How can a small helical protein grip a surface where charged side chains crowd around a few nonpolar ones? Burying a charge costs hydration, so a binder has to balance packing against polar pairing. The surface here belongs to CasB, a subunit of the CRISPR Cascade complex, from Actinomycetes.

The target sequence: MSSDSRESRFYWTRHTTGDGRWIRAGDGNGMPPGADLAKLRRGLGREPGDVPEMWRFYTTLNREGNKTAWLAGEHDALALFALHQQSQSRPMHRAGVGLGTAVRALRNFNGDGAQKQSNDRGTPKQDRIEAVDRRFAAAATASSRSELVLHLRGLITQLRGVGQGLDYTALHKDLANWEKPEEASKIRRRWGSQYFVDRTISKPSASSAEEDQK

The starting minibinder, 64 residues long: MSEATREALRAFLSALTRRERWEYFLDAAAEARRRGIPFDEERWRRADRSPRFIDELIDFIDRL

Computed backbone of the complex, before any changes:
């Protein structure tokens, strides 16, 4: 099986192995250039094609330049990835970590640098958990891709704060399919199972390749 | 499970169709089996069309 096409297809896979390590090339550390991420973040809240600086990053743009669902999904995934990866030393693309799994990790995190609190009932942590639950439900019930991306921006900002990555290849497919009612229903179910049911342990993206890799 | 989490889960489940809620129960049942948590599958099959199905599913997920 050839792994080269997966690693080169989408921008986020060009820099990160599926297991969350940087792909070192030449004399670089493998991290996406900050200038690339800045250009990609300009796509937040914009339509495909409205941000010329992003055009060279698209992999699903056909020769006719048609705005397909796959391009729209890639546009939003690129922008969200750039938001997520901003100021992170670890890859935020993690193959196999679904959105619901990643967001569930926010419920278990002990705050942004705050001491663990012995009285966490009615605390900032409990308030954050309730806000995450509300934001997740709003994302999972969004009626359009635009509404979904609005909620994902909020969730991904929080994911960035704790260093939790997610599978952007899977997210791209879900964004591309969101406007198809039958597909959106399957996506909602999958995200909901990941978030409310699945006991798969979610962790922040590995801070080093040696810690979580064998 | 807090009441806010229950409301979020209820909102999510209410957005699904009945068939999708059944499939979601199947996901929860698979997790319960993995963890050795007992449940009566035939009772669930009989309750599939119950007006209380969503509330019962929330309670089931809360046990996980």
């Amino acid at each position: 099986m050839s792994s080269d096409s997966r690693e080169s297809r989408f921008y986020w896979t060009r820099h990160t192995t599926g297991d969350g390590r940087w792909i070192r090339a030449g004399d670089g550390n493998g991290m996406p250039p900050g200038a690339d991420l800045a250009k990609l973040r300009r796509g937040l809240g914009r339509e495909p094609g409205d941000v010329p600086e992003m055009w060279r990053f698209y992999t699903t743009l056909n020769r006719e330049g048609n705005k397909t669902a796959w391009l729209a999904g890639e546009h939003d995934a690129l922008a969200l990835f750039a938001l997520h990866q901003q100021s992170q030393s670890r890859p935020m693309h993690r193959a196999g970590v679904g959105l619901g799994t990643a967001v569930r990790a926010l419920r278990n995190f002990n705050g942004d640098g705050a001491q663990k609190q012995s009285n966490d009932r009615g605390t900032p942590k409990q308030d954050r958990i309730e806000a995450v639950d509300r934001r997740f439900a709003a994302a999972a019930t969004a009626s359009s891709r635009s509404e979904l991306v609005l909620h994902l921006r909020g969730l991904i900002t929080q994911l960035r704060g704790v260093g939790q990555g997610l599978d952007y290849t899977a997210l791209h497919k879900d964004l591309a399919n969101w406007e198809k009612p039958e597909e959106a229903s399957k996506i909602r179910r999958r995200w909901g199972s990941q978030y409310f049911v699945d006991r798969t342990i979610s962790k922040p993206s590995a801070s080093s390749a040696e810690e979580d890799q064998k | 499970m807090s009441e806010a989490t229950r409301e979020a889960l209820r909102a999510f489940l209410s957005a699904l169709t009945r068939r999708e809620r059944w499939e979601y129960f199947l996901d929860a049942a698979a997790e319960a089996r993995r963890r050795g948590i007992p449940f009566d599958e035939e009772r669930w099959r009989r309750a599939d069309r119950s007006p209380r199905f969503i509330d019962e599913l929330i309670d089931f997920i809360d046990r996980l």

All structures and effects on binding described here come from calculation, not experiment. The binder's first helix runs past target Glu130, Asp133, Thr141 and Phe196, while its second follows the target helix bearing Ser185, Arg189, Ser193 and Val197. Each variant makes one binder mutation in the reference, the best design so far.

D27W, in the second helix, is predicted to be harmful. Asp27 forms a salt bridge with target Arg189 and a hydrogen bond with target Ser193. Tryptophan removes the charge and adds a bulky ring, which probably disrupts both, and the variant has no reliably modelled position on the target.

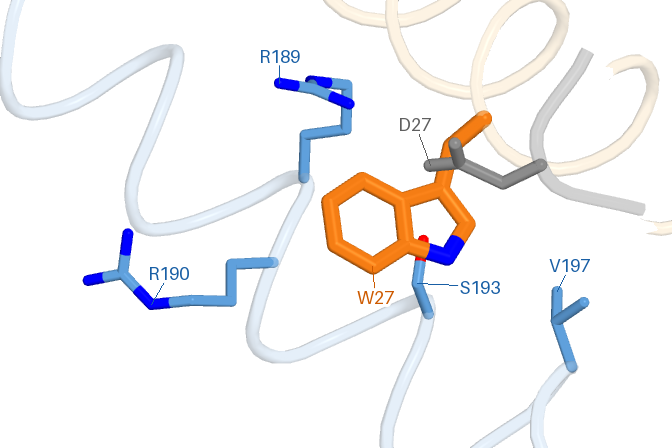
D27W near target Arg189 and Ser193, with the old side chain gray, the new one orange and target residues blue. Dashes in these pictures mark polar contacts in a single prediction; only those that persist from model to model count as bonds in the text.

A8R is predicted to be deleterious. Ala8, in the first helix, rests against target Asp133. Arginine could in principle pair with that carboxylate, but no dependable binding arrangement emerges. The space may be too tight for a long side chain.

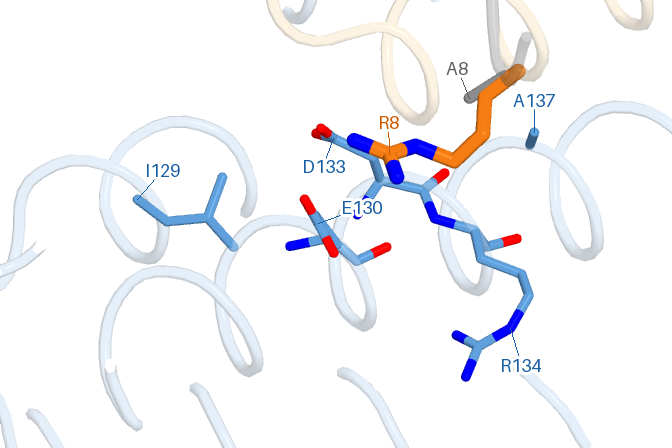
A8R, overlaid on the earlier design's pose, near target Glu130, Asp133 and Arg134.

A11G, in the same helix, is predicted to be neutral. Ala11 has no steady contact with the target, so its methyl group may matter little. The variant's placement is uncertain, however, and the starting design remains the reference.

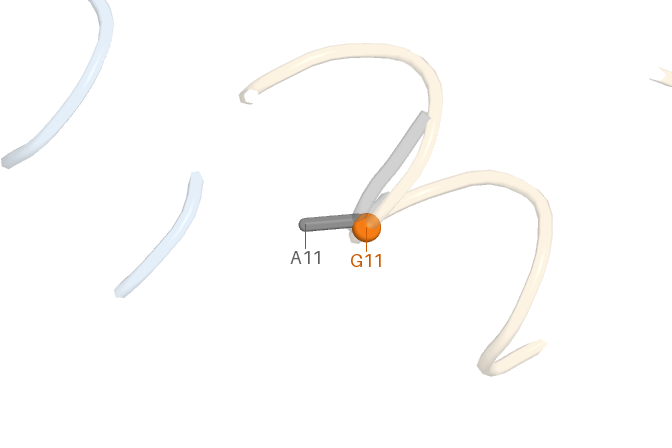
A11G, with no target residue close enough to be drawn.

L9D is expected to reduce affinity. Leu9, also in the first helix, lies against the ring of target Phe196. Aspartate puts a strongly hydrated charge into this nonpolar contact, a likely reason that the variant cannot be placed with any certainty.

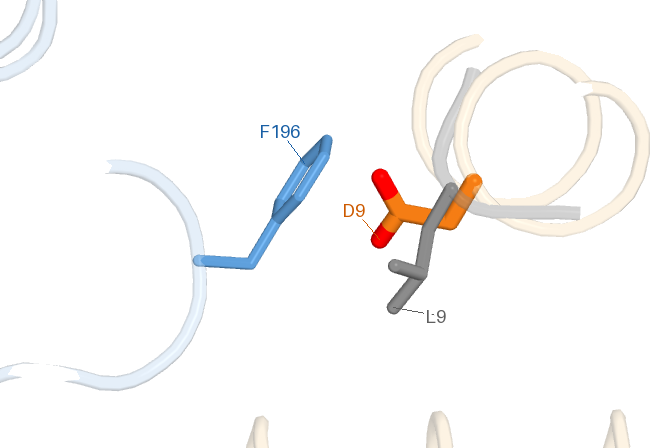
L9D, overlaid on the earlier design's pose, near target Phe196.

The mutation A28K is predicted to be damaging. From the second helix, Ala28 makes a small hydrophobic contact with target Val197. Lysine brings length and charge that probably fit poorly there, and how the variant would dock is unresolved.

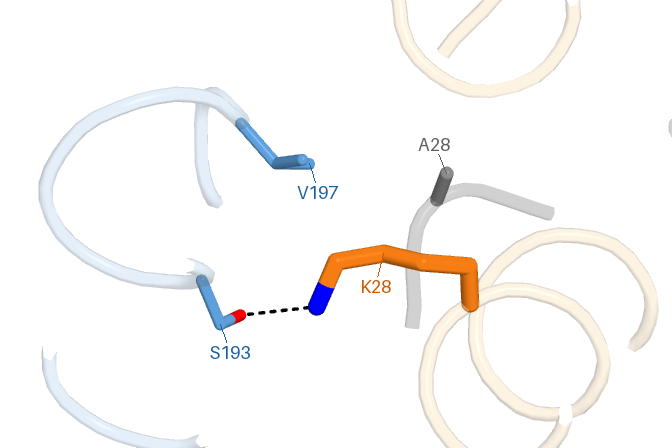
A28K near target Ser193 and Val197.

L16E, in the loop between the first two helices, is predicted to be harmful. Leu16 only grazes target Arg188. Glutamate looks like a natural partner for arginine, yet the modelled complex is unreliable. Perhaps a nonpolar side chain is needed to seat this loop.

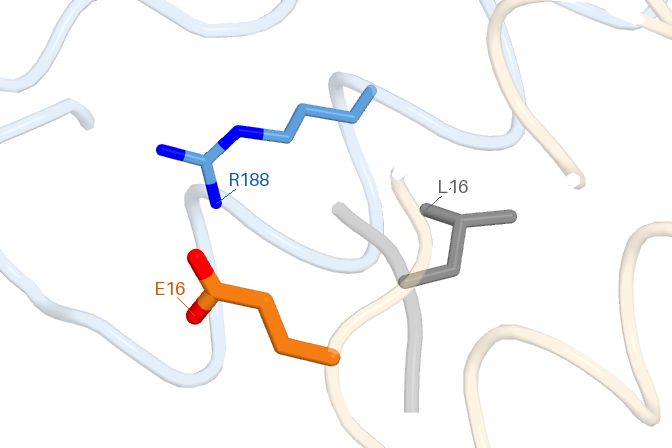
L16E, overlaid on the earlier design's pose, near target Arg188.

At the same position, L16I is predicted to be strongly beneficial. Where leucine brushes one arginine, isoleucine packs against both Arg188 and Arg189 of the target. Arginine has a hydrocarbon stretch beneath its charged tip, and a side chain branching nearer the backbone may fit against it more snugly. This variant becomes the reference.

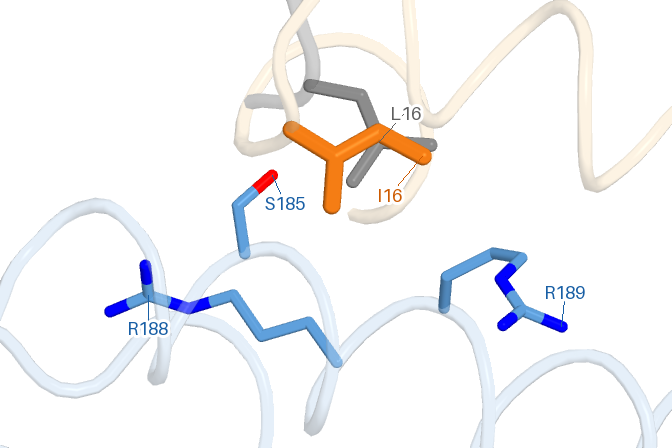
L16I near target Ser185, Arg188 and Arg189.

A4V, early in the first helix, is expected to enhance affinity. Ala4 touches target Glu130, and valine keeps that contact while reaching target Arg134. The added packing seems to outweigh the loss of a contact between binder Arg35 and target Arg199. Val4 joins Ile16 in the reference.

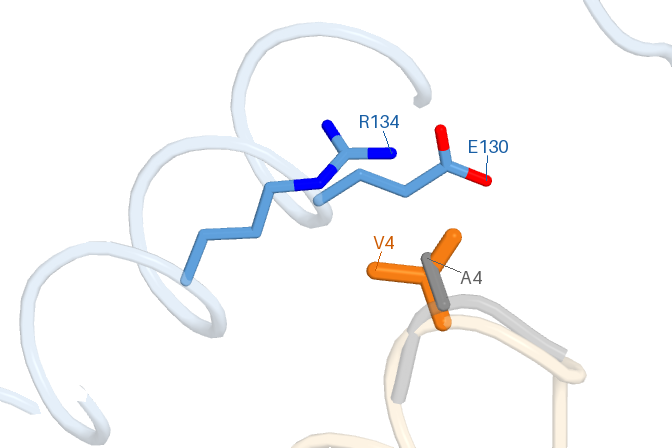
A4V near target Glu130 and Arg134.

E31Y is predicted to be deleterious. Glu31, in the second helix, lies against target Arg199 but also near the like charge of target Asp198. Tyrosine removes that repulsion and packs against target Val197 and Asp198, leaving Arg199 behind. Binder Arg35 also stops sitting near Arg199. With two like-charge pairs gone, the contacts do not readily explain the result, though losing the acid beside Arg199 may contribute.

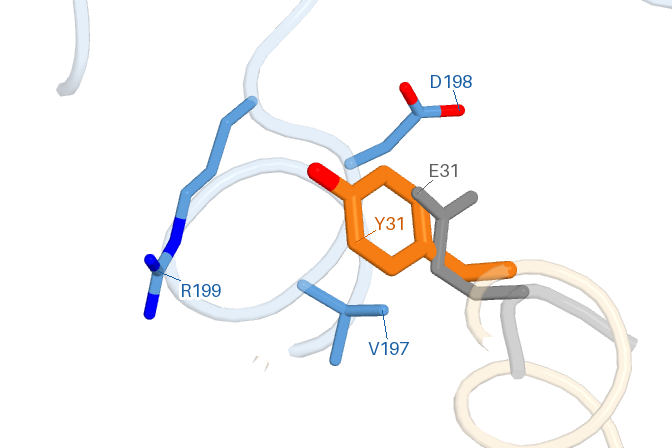
E31Y near target Val197, Asp198 and Arg199.

D27E is predicted to be severely damaging. Glutamate preserves the hydrogen bond to target Ser193 but loses aspartate's packing on that residue and its salt bridge to target Arg189. Taken with the tryptophan variant, this suggests that the position needs a carboxylate held at just the right distance.

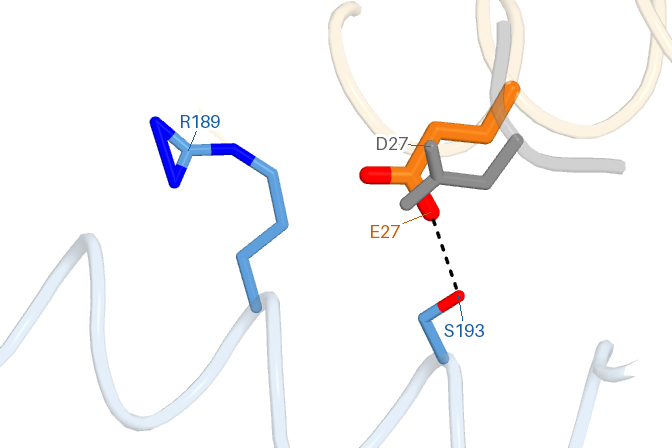
D27E near target Arg189 and Ser193.

Y24N is expected to reduce affinity sharply. Tyr24 reaches from the second helix across target Arg189, Gly192, Ser193 and Val197, and hydrogen-bonds to the Gly192 backbone. Asparagine is probably too short and polar to cover that surface, and the variant finds no convincing fit.

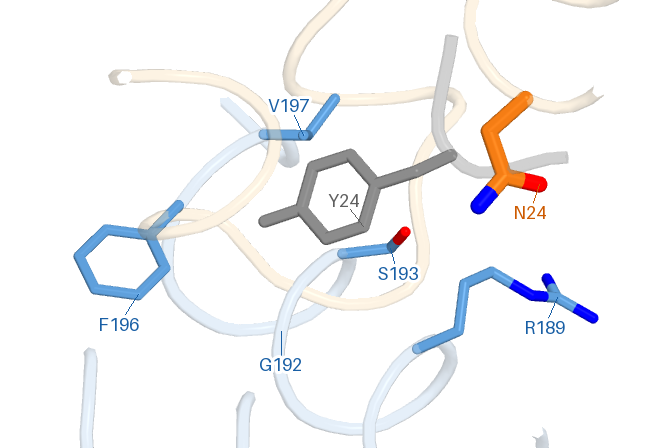
Y24N, overlaid on the earlier design's pose, near target Arg189, Gly192, Ser193 and Val197.

F12W, in the first helix, is predicted to be harmful. Phe12 nestles among target Ala140, Arg188, Arg189 and Gly192. Tryptophan trades Ala140 for Phe196 and adds a hydrogen bond to the Arg188 backbone, while binder Ile16 loses touch with target Ser185. The larger ring may disturb the neighboring packing by more than the new bond repays.

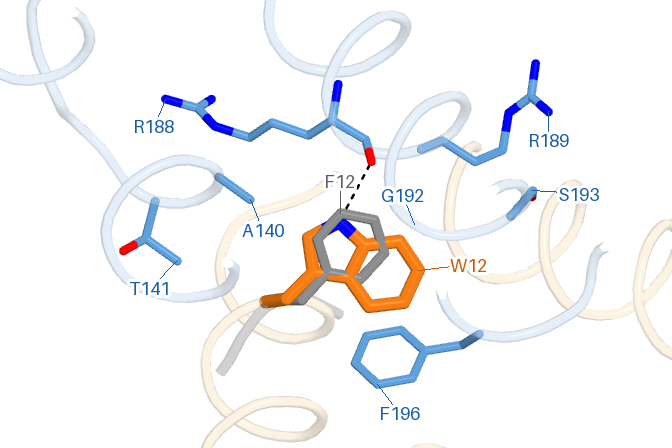
F12W near target Ala140, Arg188, Arg189, Gly192 and Phe196.

E20K is predicted to be highly deleterious. Glu20, in the second helix, lies along target Ser185, Lys186 and Arg189, forming a salt bridge with the arginine. Reversing its charge presumably turns attraction into repulsion, and no trustworthy bound arrangement remains.

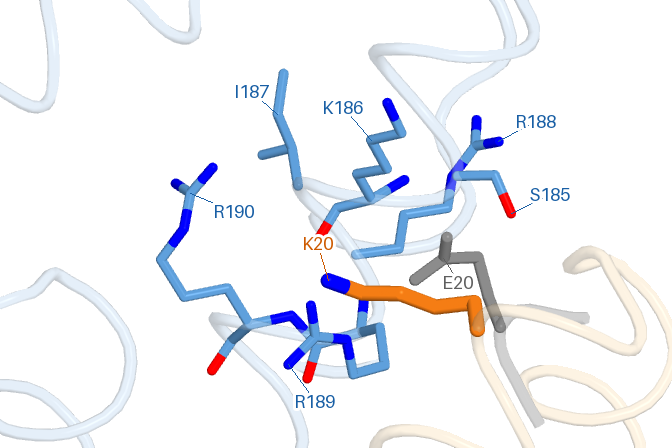
E20K, overlaid on the earlier design's pose, near target Ser185, Lys186 and Arg189.

The loop mutation T17Q is predicted to be damaging. Thr17 hydrogen-bonds to target Ser185 through its backbone. Glutamine retains this bond and adds packing against the same serine, so the contacts leave the decline unexplained. Threonine may simply support the loop's shape better.

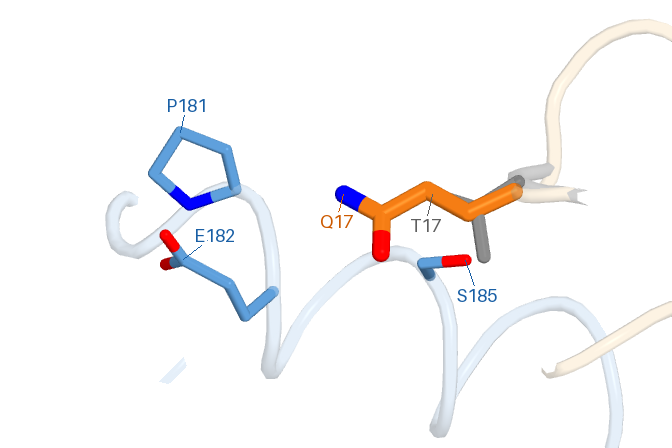
T17Q near target Pro181, Glu182 and Ser185.

E20L is expected to reduce affinity greatly. Leucine covers the same three target residues as glutamate but cannot form the salt bridge to Arg189. Nearby, binder Glu23 exchanges packing on that arginine for a backbone hydrogen bond, and binder Asp27 stops packing against target Ser193. Both substitutions at position 20 point to the negative charge as the important feature.

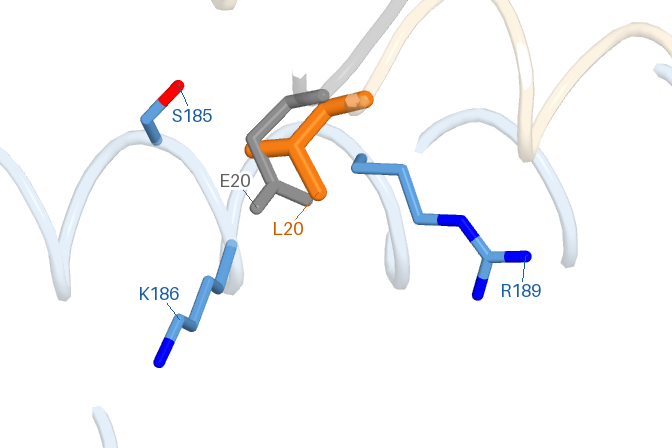
E20L near target Ser185, Lys186 and Arg189.

I61T, in the fourth helix, is predicted to be highly advantageous. Ile61 touches target Val197, whereas the smaller threonine meets target Phe196. Binder Phe12 loses its contact with target Ala140, and binder Tyr24 loses both its packing and its hydrogen bond with target Gly192. These losses offer no obvious explanation for the gain, although less bulk may let the binder settle differently. The mutation is kept.

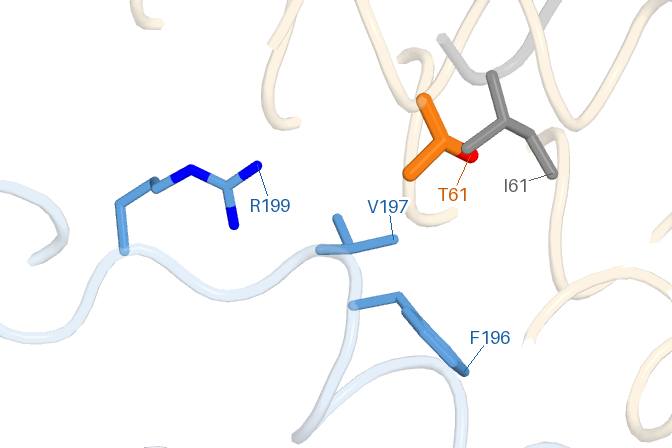
I61T near target Phe196, Val197 and Arg199.

The best design overall carries A4V, L16I and I61T. It is predicted to bind far better than the starting design, with a confidently modelled interface.

Its sequence: MSEVTREALRAFLSAITRRERWEYFLDAAAEARRRGIPFDEERWRRADRSPRFIDELIDFTDRL

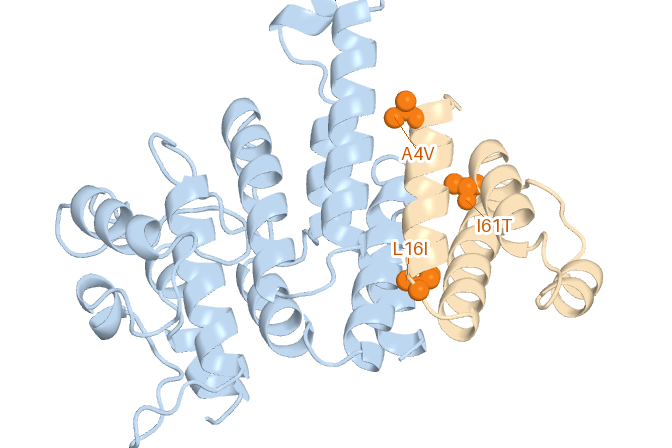
The whole final complex, with the target pale blue, the binder pale orange and side chains that differ from the start as orange spheres.

The predictions favor a binder that surrounds target Arg189 with both charge and packing. Glutamate at binder position 20 and the shorter aspartate at 27 supply the salt bridges, while Phe12, Ile16 and Tyr24 lie against the arginine and its neighbors. Target Phe196 and Val197 are best met by Leu9, the small Ala28 and the compact Thr61. Near target Glu130, Asp133 and Arg134, the favored side chains are modest in size, with valine at 4 and alanine at 8. Binder Thr17 and Glu31 are also preferred over the replacements tried.

The same predictions argue against removing or lengthening the acids that pair with Arg189, shrinking Tyr24, enlarging Phe12, and introducing charge at binder positions 8, 9, 16 or 28. On this surface, an opposite charge nearby or an extra hydrogen bond appears to be worth little unless the side chain also fits.